# Nanobody variants against an archaeal nucleoside triphosphate pyrophosphatase

Target, nucleoside triphosphate pyrophosphatase from Archaea: MQHLKFTLDLFEKSDVCFTTGLFVRILLASASERRGSILRERFSNVQQVALKGVDESVPREALSNQVQQVVTRKANAVKHTDEYDVVIVADTLVEDPDDAREALGKPTSKQEATTMLLRLRGCRHRVWSATMVHALGKWQTSVEYALVEIENFSDDDLIELIESESWVGKAGGYDLAGLMGQYATLVEGSEYTVLGFTQSSLDYLDDVQSLFSMNRS

Starting nanobody, numbered sequentially along the chain: QVQLQESGGGLVQPGGSLRLSCAASGGKLDTALSSWVRQAPGEGREWVSSILSTGGLTFYADSVKGRFTIARDNVKNTLYLLMDSLKSDDTAVYYCAKDTKISIDEVRWHWGQGTQVTVSS

In silico complex, binder last:
Amino acid sequence: MQHLKFTLDLFEKSDVCFTTGLFVRILLASASERRGSILRERFSNVQQVALKGVDESVPREALSNQVQQVVTRKANAVKHTDEYDVVIVADTLVEDPDDAREALGKPTSKQEATTMLLRLRGCRHRVWSATMVHALGKWQTSVEYALVEIENFSDDDLIELIESESWVGKAGGYDLAGLMGQYATLVEGSEYTVLGFTQSSLDYLDDVQSLFSMNRS
Amino acid sequence: QVQLQESGGGLVQPGGSLRLSCAASGGKLDTALSSWVRQAPGEGREWVSSILSTGGLTFYADSVKGRFTIARDNVKNTLYLLMDSLKSDDTAVYYCAKDTKISIDEVRWHWGQGTQVTVSS
């Protein structure tokens, strides 16, 4: 409470803090290693924790609404937000190319992963991300999609993808930055949307860091 | 490199209004945070207001909240500060500033030359 409130009060008063991101304490409330990597390439003080007990079930509807509902529940579940200058929650859903109201979840077996990769092969699909950032005393929300085209890779390539286990823990059975990336082309939107963050949220985080560092040279 | 040129300052009576402008060239204002900062004689720089690169969300120092309005015209690449209900304490040189992220922990601010605002009876 005191740290975030103190930073906000300082920012909103005539005594603007011009110190760097070393004072900007970021909580990433996500278990995603990819999201952690992305933030640590951009910010030096990132703590990452997994959220527990968040209900991620959603009704069958537009994925933009689904991902927004899940990310909102994650935001409501985060504790001790006042101990950080920035708190981030995120959710990402891979749209079924055959059904725009259905997400491809994380496969639980090689068979399920194979089915998902075959469904994506030779098709375009949307990946939806929602990101919520608590900073400057309030939550900001963004929802974005990217359009990804997957090559019609061979059956031998499919076997390699499955045996590599690059699908484990990945919505839709793939990671754009992983082995599947050689078969994927980003047609529309930001690569970060596929990796787990809206581009506008990353831009907002850069702005927040800048606000804390006013008058640097 | 972005170059910033402020204008619109002047002498005004207490309770009066002014509109400051900041024309940018050599780079777009909507790619990073844009701010107004002021410096009164013999004092350090004081942050006044900022507008975010995306979404147009605005923030104000407590000393000016409710009286000043920041706006950005992305087509004209110009930042504005609309100042109402001016007080003698608002007398300062007003600078337009735009940030550039240099590294993971470091941001550099680009400044204009400033425009003088004097609030005096």
């Amino acid at each position: 409470m005191q740290h975030l409130k103190f930073t906000l009060d300082l920012f909103e008063k005539s005594d603007v803090c011009f110190t760097t991101g070393l004072f900007v304490r970021i909580l990433l409330a996500s278990a995603s290693e990819r999201r952690g990597s992305i933030l640590r390439e951009r910010f030096s003080n990132v703590q990452q924790v997994a959220l527990k007990g968040v209900d991620e079930s959603v009704p069958r509807e537009a994925l933009s609404n689904q991902v927004q509902q899940v990310v909102t529940r994650k935001a409501n579940a985060v504790k001790h937000t006042d101990e950080y200058d920035v708190v981030i929650v995120a959710d990402t859903l891979v749209e079924d190319p055959d059904d725009a109201r259905e997400a491809l979840g994380k496969p639980t077996s090689k068979q399920e992963a194979t089915t998902m990769l075959l469904r994506l092969r030779g098709c375009r699909h949307r990946v939806w991300s929602a990101t919520m950032v608590h900073a400057l005393g309030k939550w900001q929300t963004s929802v974005e999609y990217a359009l990804v085209e997957i090559e019609n890779f061979s059956d031998d390539d499919l076997i390699e993808l499955i045996e590599s286990e690059s699908w484990v823990g990945k919505a839709g059975g793939y990671d754009l930055a992983g082995l599947m990336g050689q078969y994927a082309t980003l047609v529309e939107g930001s690569e970060y949307t596929v990796l787990g963050f809206t581009q506008s949220s990353l831009d907002y985080l850069d702005d927040v860091q800048s606000l804390f560092s006013m008058n640097r040279s | 490199q972005v170059q910033l040129q402020e204008s619109g300052g002047g002498l005004v009576q207490p309770g009066g209004s002014l509109r400051l402008s900041c024309a940018a060239s050599g780079g777009k204002l909507d790619t990073a945070l844009s701010s107004w900062v002021r410096q009164a004689p013999g004092e350090g720089r004081e942050w006044v207001s900022s507008i975010l690169s995306t979404g147009g969300l605005t923030f104000y120092a407590d000393s000016v909240k409710g009286r000043f309005t920041i706006a950005r015209d992305n087509v004209k690449n110009t930042l504005y500060l609309l100042m109402d209900s001016l007080k003698s304490d608002d007398t300062a040189v007003y600078y337009c500033a735009k940030d550039t992220k240099i590294s993971i922990d470091e941001v550099r601010w680009h400044w204009g030359q400033g425009t003088q605002v004097t609030v005096s009876s």

All structures and outcomes here were computed, and none was measured.

## 1. Serine 50 to threonine

Changing serine 50 to threonine in CDR2 of the starting nanobody shifted predicted binding unfavorably. Threonine adds a methyl group beside the hydroxyl, but neither version could be placed reliably on the target, so the cause was unclear. The start remained the baseline.

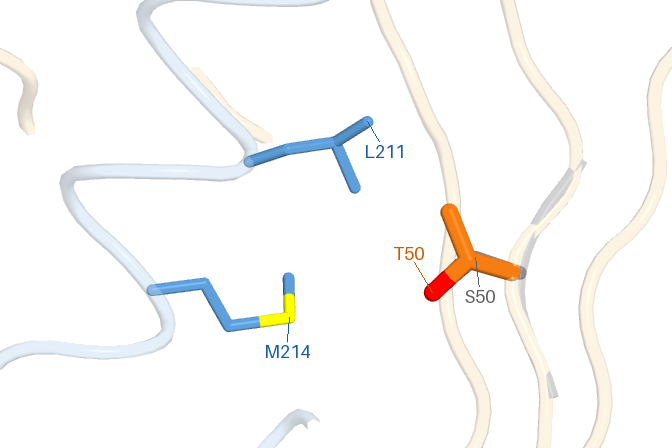
Serine 50 to threonine near target Leu211 and Met214, with the old binder overlaid on the new pose, the old side chain gray, the new one orange and target residues blue. Only one of the repeated predictions is pictured each time, with dashes for its possible hydrogen bonds; the text follows the consensus of the predictions, so the two can differ.

## 2. Lysine 101 to arginine

Following the change of lysine 101 to arginine in CDR3, the nanobody was predicted to bind about as strongly as before. The positive charge was preserved, and the binding geometry stayed uncertain. Lysine was kept.

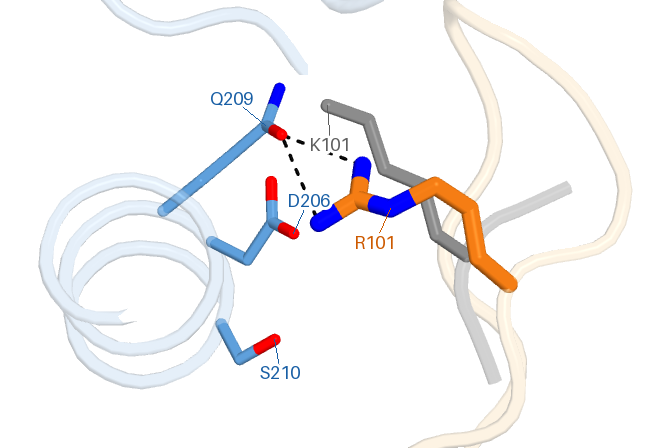
Lysine 101 to arginine, overlaid near target Asp206, Gln209 and Ser210.

## 3. Threonine 54 to histidine

Against the baseline, threonine 54 to histidine in CDR2 likely tied on predicted binding. A small hydroxyl side chain became an imidazole ring, with no dependable contacts to compare. The baseline was unchanged.

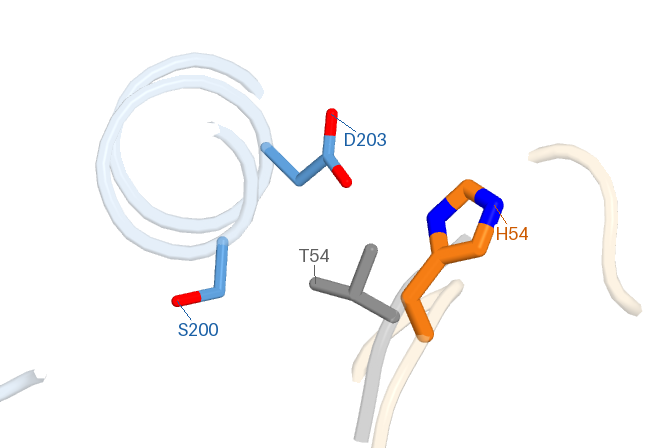
Threonine 54 to histidine near target Ser200 and Asp203.

## 4. Aspartate 105 to serine

The change was aspartate 105 to serine in CDR3, and the modelled hold on the target became looser. Serine removed a negative charge and shortened the side chain, but both complexes were too uncertain to tie the loss to a contact. Aspartate stayed.

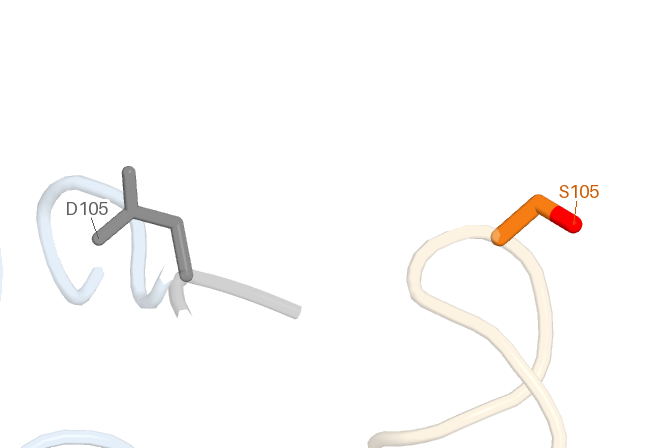
Aspartate 105 to serine, overlaid, with no target residue close enough to draw.

## 5. Aspartate 105 to lysine

Aspartate 105 to lysine was a loss for predicted binding. Reversing the charge, like removing it, did worse in this background, although again no reliable structure showed why. The change was dropped.

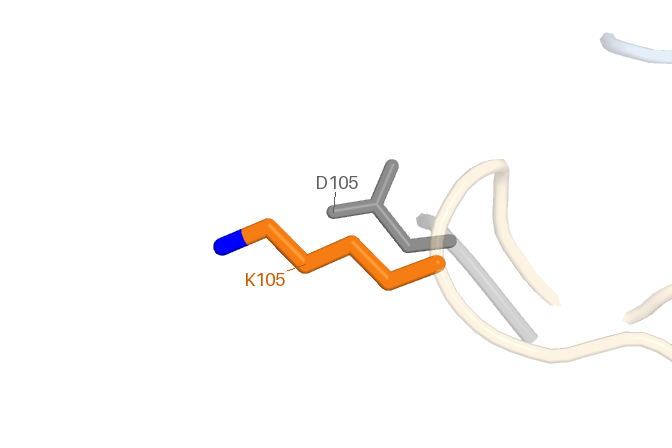
Aspartate 105 to lysine, overlaid, with no target residue within drawing range.

## 6. Leucine 52 to phenylalanine

Leucine 52 to phenylalanine, placed in the baseline's CDR2, produced a large favorable shift in predicted binding. The nanobody now took a credible position on the target, with Phe52 against the target's loop residue Leu136 and helical residues Tyr204, Asp207, Val208 and Leu211. The broad aromatic ring probably filled this mostly hydrophobic patch better than leucine could. This variant became the baseline.

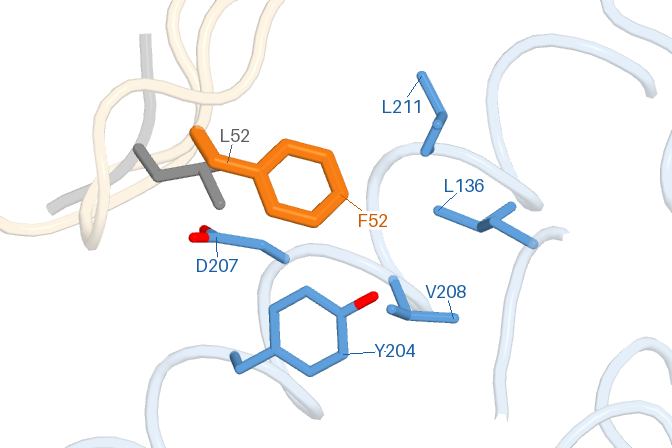
Leucine 52 to phenylalanine among target Leu136, Tyr204, Asp207, Val208 and Leu211.

## 7. Tryptophan 109 to lysine

After tryptophan 109 was changed to lysine in CDR3, computed binding was about as strong as before. Tryptophan had rested against target Ser210 and Met214. Lysine kept the Met214 contact, reached target Phe18 and hydrogen-bonded to Ser213, which may have offset the loss of the ring. Tryptophan was retained.

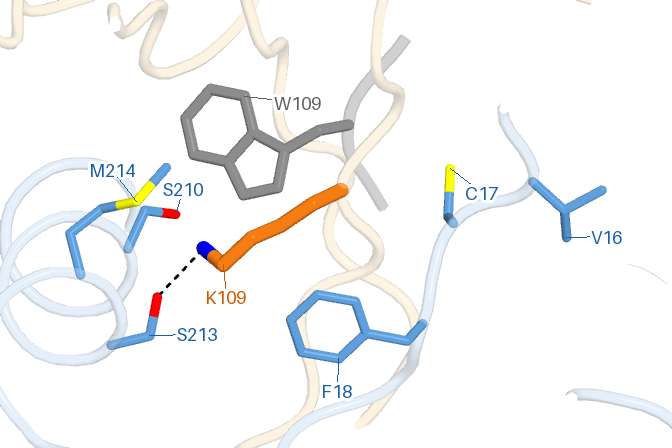
Tryptophan 109 to lysine near target Phe18, Ser210, Ser213 and Met214.

## 8. Leucine 33 to valine

Leucine 33 to valine in CDR1 likely beat the baseline on predicted binding. Leucine had lain against target Ser210 and Leu211 and made a backbone hydrogen bond to Asp207. Valine instead sat against Asp207 and Ser210, while binder Asp105 gained a contact with target Phe23. The shorter side chain may have let the nanobody settle better against the helix. Valine was carried forward.

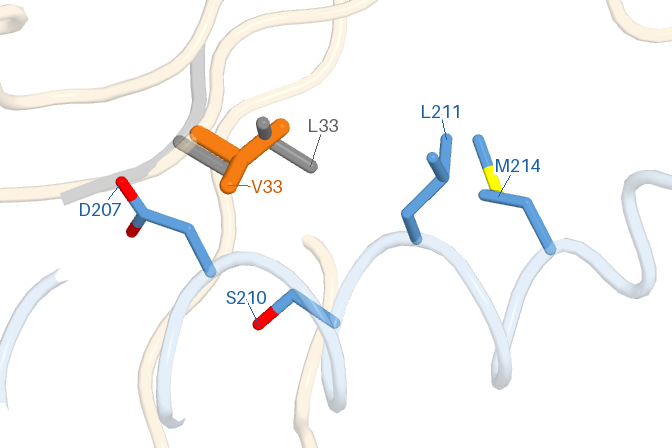
Leucine 33 to valine beside target Asp207, Ser210, Leu211 and Met214.

## 9. Tryptophan 109 to histidine

With tryptophan 109 changed to histidine, the predicted hold was neither tighter nor looser. In this baseline, tryptophan contacted target Ser210 and Met214 and hydrogen-bonded to Ser213, whereas the smaller ring met Phe18, Ser213 and Met214. Target Ser210 also lost its hydrogen bond with binder Asp99 and its contact with binder Val107. The site appeared to tolerate several arrangements, and the baseline stood.

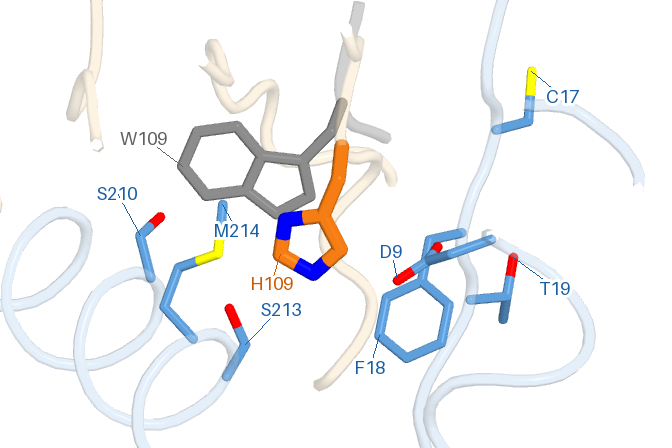
Tryptophan 109 to histidine near target Phe18, Ser210, Ser213 and Met214.

## 10. Threonine 54 to lysine

Threonine 54 to lysine was roughly neutral for predicted binding. Threonine had leaned on target Asp203, while lysine only grazed Asp207. Despite these acidic neighbors, the added positive charge formed no salt bridge, which may explain the lack of benefit. Threonine stayed.

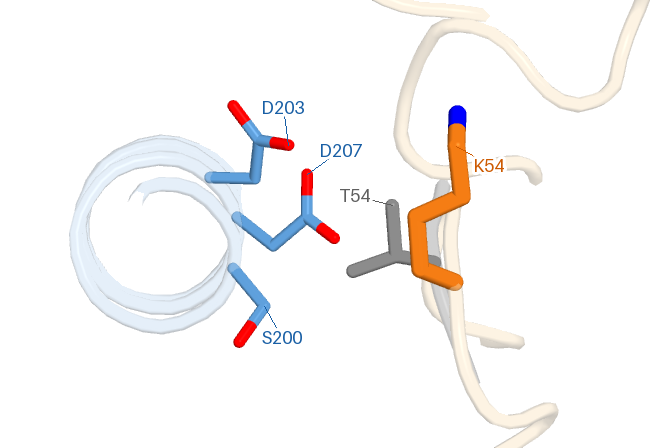
Threonine 54 to lysine near target Ser200, Asp203 and Asp207.

## 11. Serine 53 to aspartate

Serine 53 to aspartate, placed in CDR2, left predicted binding about where it was. The backbone hydrogen bond to target Asp207 survived, but serine's side-chain bond gave way to two negative charges close together. Binder Asp105 also lost contact with target Phe23. These contacts looked unfavorable and did not explain the tie. Serine was kept.

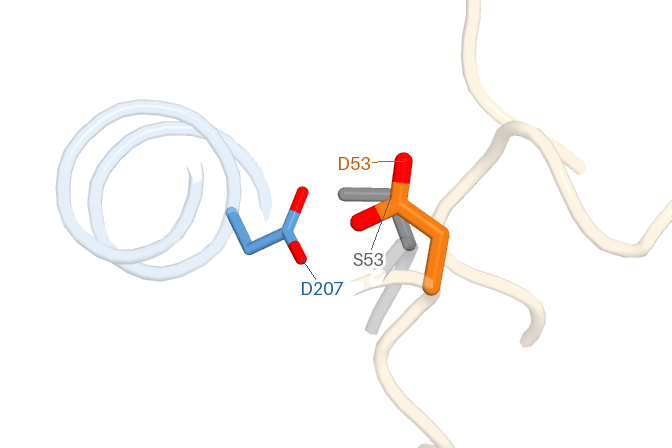
Serine 53 to aspartate beside target Asp207.

## 12. Valine 107 to isoleucine

Following valine 107 to isoleucine in CDR3, the nanobody was expected to bind about as well as before. Valine had touched target Ser210, and the longer isoleucine also reached Leu22 and Gln209. The wider contact brought no clear advantage, so valine remained.

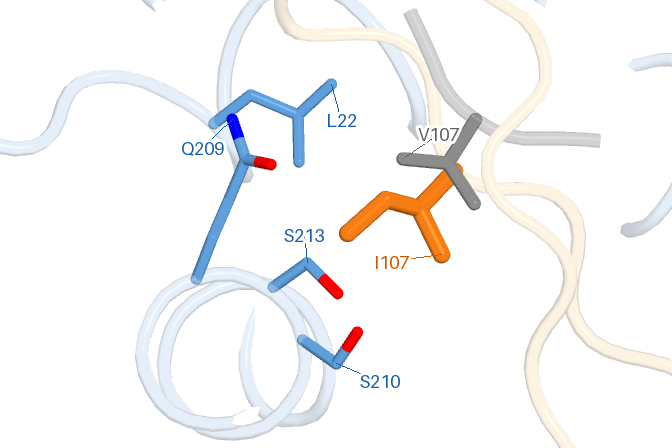
Valine 107 to isoleucine near target Leu22, Gln209, Ser210 and Ser213.

## 13. Valine 33 to lysine

Against the baseline, valine 33 to lysine likely lost on predicted binding, and by a large margin. Valine had fitted against target Asp207 and Ser210, but with lysine the nanobody could no longer be placed reliably. Since valine had also outperformed leucine, the space probably suited a compact side chain and could not accommodate a long, charged one, even near an aspartate. The change was discarded.

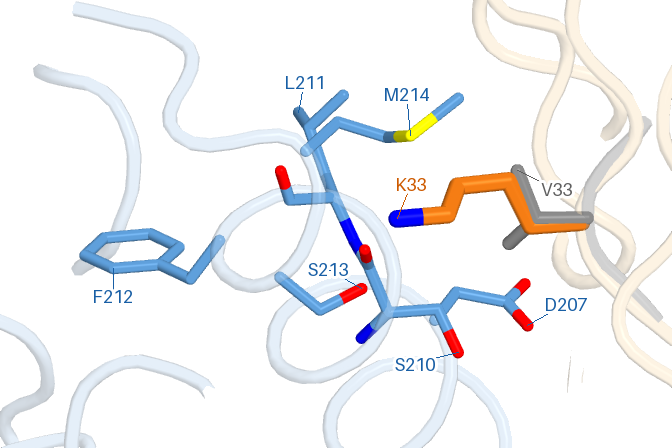
Valine 33 to lysine, laid onto the earlier pose near target Asp207, Ser210, Leu211 and Met214.

## 14. Glutamate 106 to aspartate

The change was glutamate 106 to aspartate in CDR3, and the computed hold stayed much the same. Glutamate had only brushed target Thr19, and the shorter aspartate made no consistent contact, suggesting that this side chain contributed little. Binder Asp105 again lost its contact with target Phe23 without evident cost. Glutamate was retained.

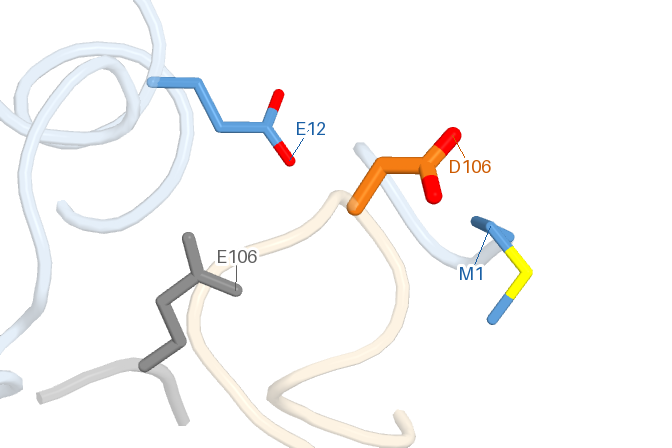
Glutamate 106 to aspartate, overlaid, with target Met1 and Glu12.

## 15. Aspartate 105 to serine

Aspartate 105 to serine, now made alongside Phe52 and Val33, was about neutral for predicted binding. Aspartate had contacted target Phe23 and hydrogen-bonded to Ser44 and Gln209. Serine only skimmed target residues including Glu41, Arg42 and Gln209, and binder Ile104 lost its contacts with target Phe43 and Ser44.

The contacts did not account for the tie. The same change had done worse in trial 4, so its effect apparently depended on the rest of the binder. Aspartate stayed.

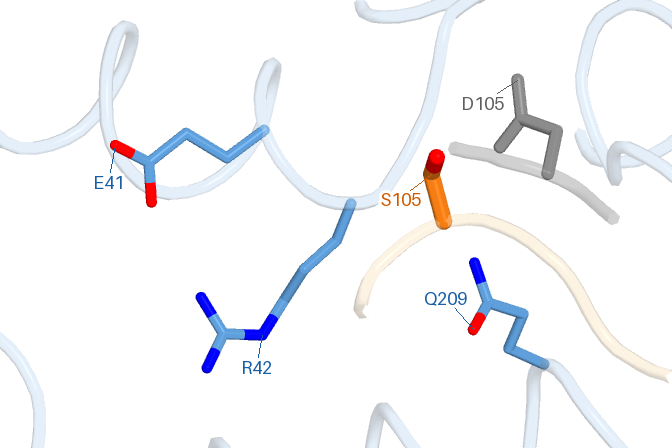
Aspartate 105 to serine, overlaid near target Glu41, Arg42 and Gln209.

## 16. Alanine 32 to glycine

Alanine 32 to glycine, placed in the baseline's CDR1, shifted predicted binding favorably. Both residues made only glancing contact with target Asp207, so the local contacts offered no explanation. Elsewhere, binder Asp105 gained packing against target Ser44 and a hydrogen bond to its backbone. Glycine's greater backbone freedom may have let the loops seat differently. The change was kept.

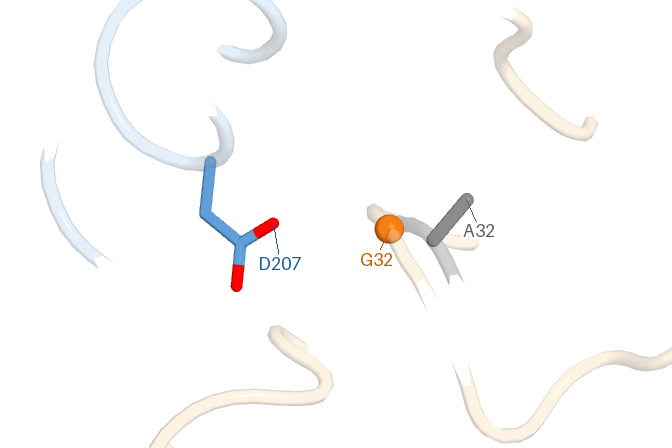
Alanine 32 to glycine beside target Asp207.

## The resulting design

The best design combined leucine 52 to phenylalanine, leucine 33 to valine and alanine 32 to glycine. Its predicted binding was far better than that of the start, and its interface was modelled with moderate confidence.

Final sequence: QVQLQESGGGLVQPGGSLRLSCAASGGKLDTGVSSWVRQAPGEGREWVSSIFSTGGLTFYADSVKGRFTIARDNVKNTLYLLMDSLKSDDTAVYYCAKDTKISIDEVRWHWGQGTQVTVSS

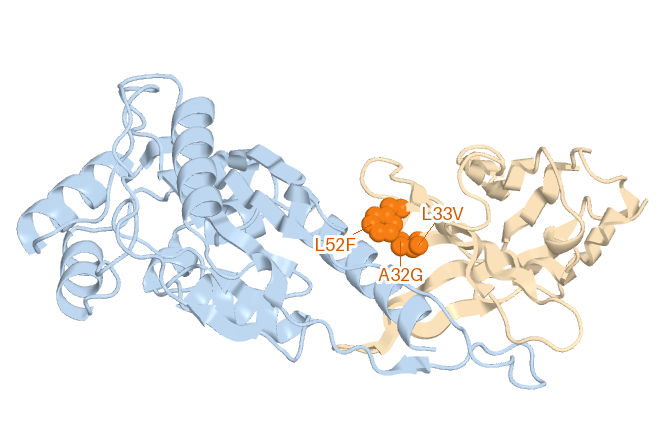
The whole final complex, with the target pale blue, the binder pale orange and the side chains that differ from the start as orange spheres.

## What the predictions favored

The predictions favored a close fit along the target helix from Asp203 to Met214. The largest effects came at binder position 52, where an aromatic ring covered the hydrophobic patch around target Tyr204, Val208 and Leu211, and at position 33, where compact, uncharged valine did best. Glycine was preferred to alanine at position 32.

In the final model, the hydroxyls of binder Ser53 and Thr54 hydrogen-bonded to target Asp207, and binder Lys101 formed a salt bridge with target Asp206. Binder Asp105 and Val107 made backbone-to-backbone hydrogen bonds with target Leu22 and Thr20, respectively. The framework's Val37, Arg45, Trp47, Tyr95 and Trp111 covered hydrophobic target residues including Phe6, Leu8, Phe11 and Met214, though these binder positions were never varied.

The changes tried at binder positions 53, 54, 101, 106, 107 and 109 made little difference, even when they added contact. The predictions argued most strongly against lysine at position 33 and against giving up the ring at position 52. Threonine at 50 and serine or lysine at 105 were also disfavored, but that evidence came only from the starting design, whose placement was uncertain.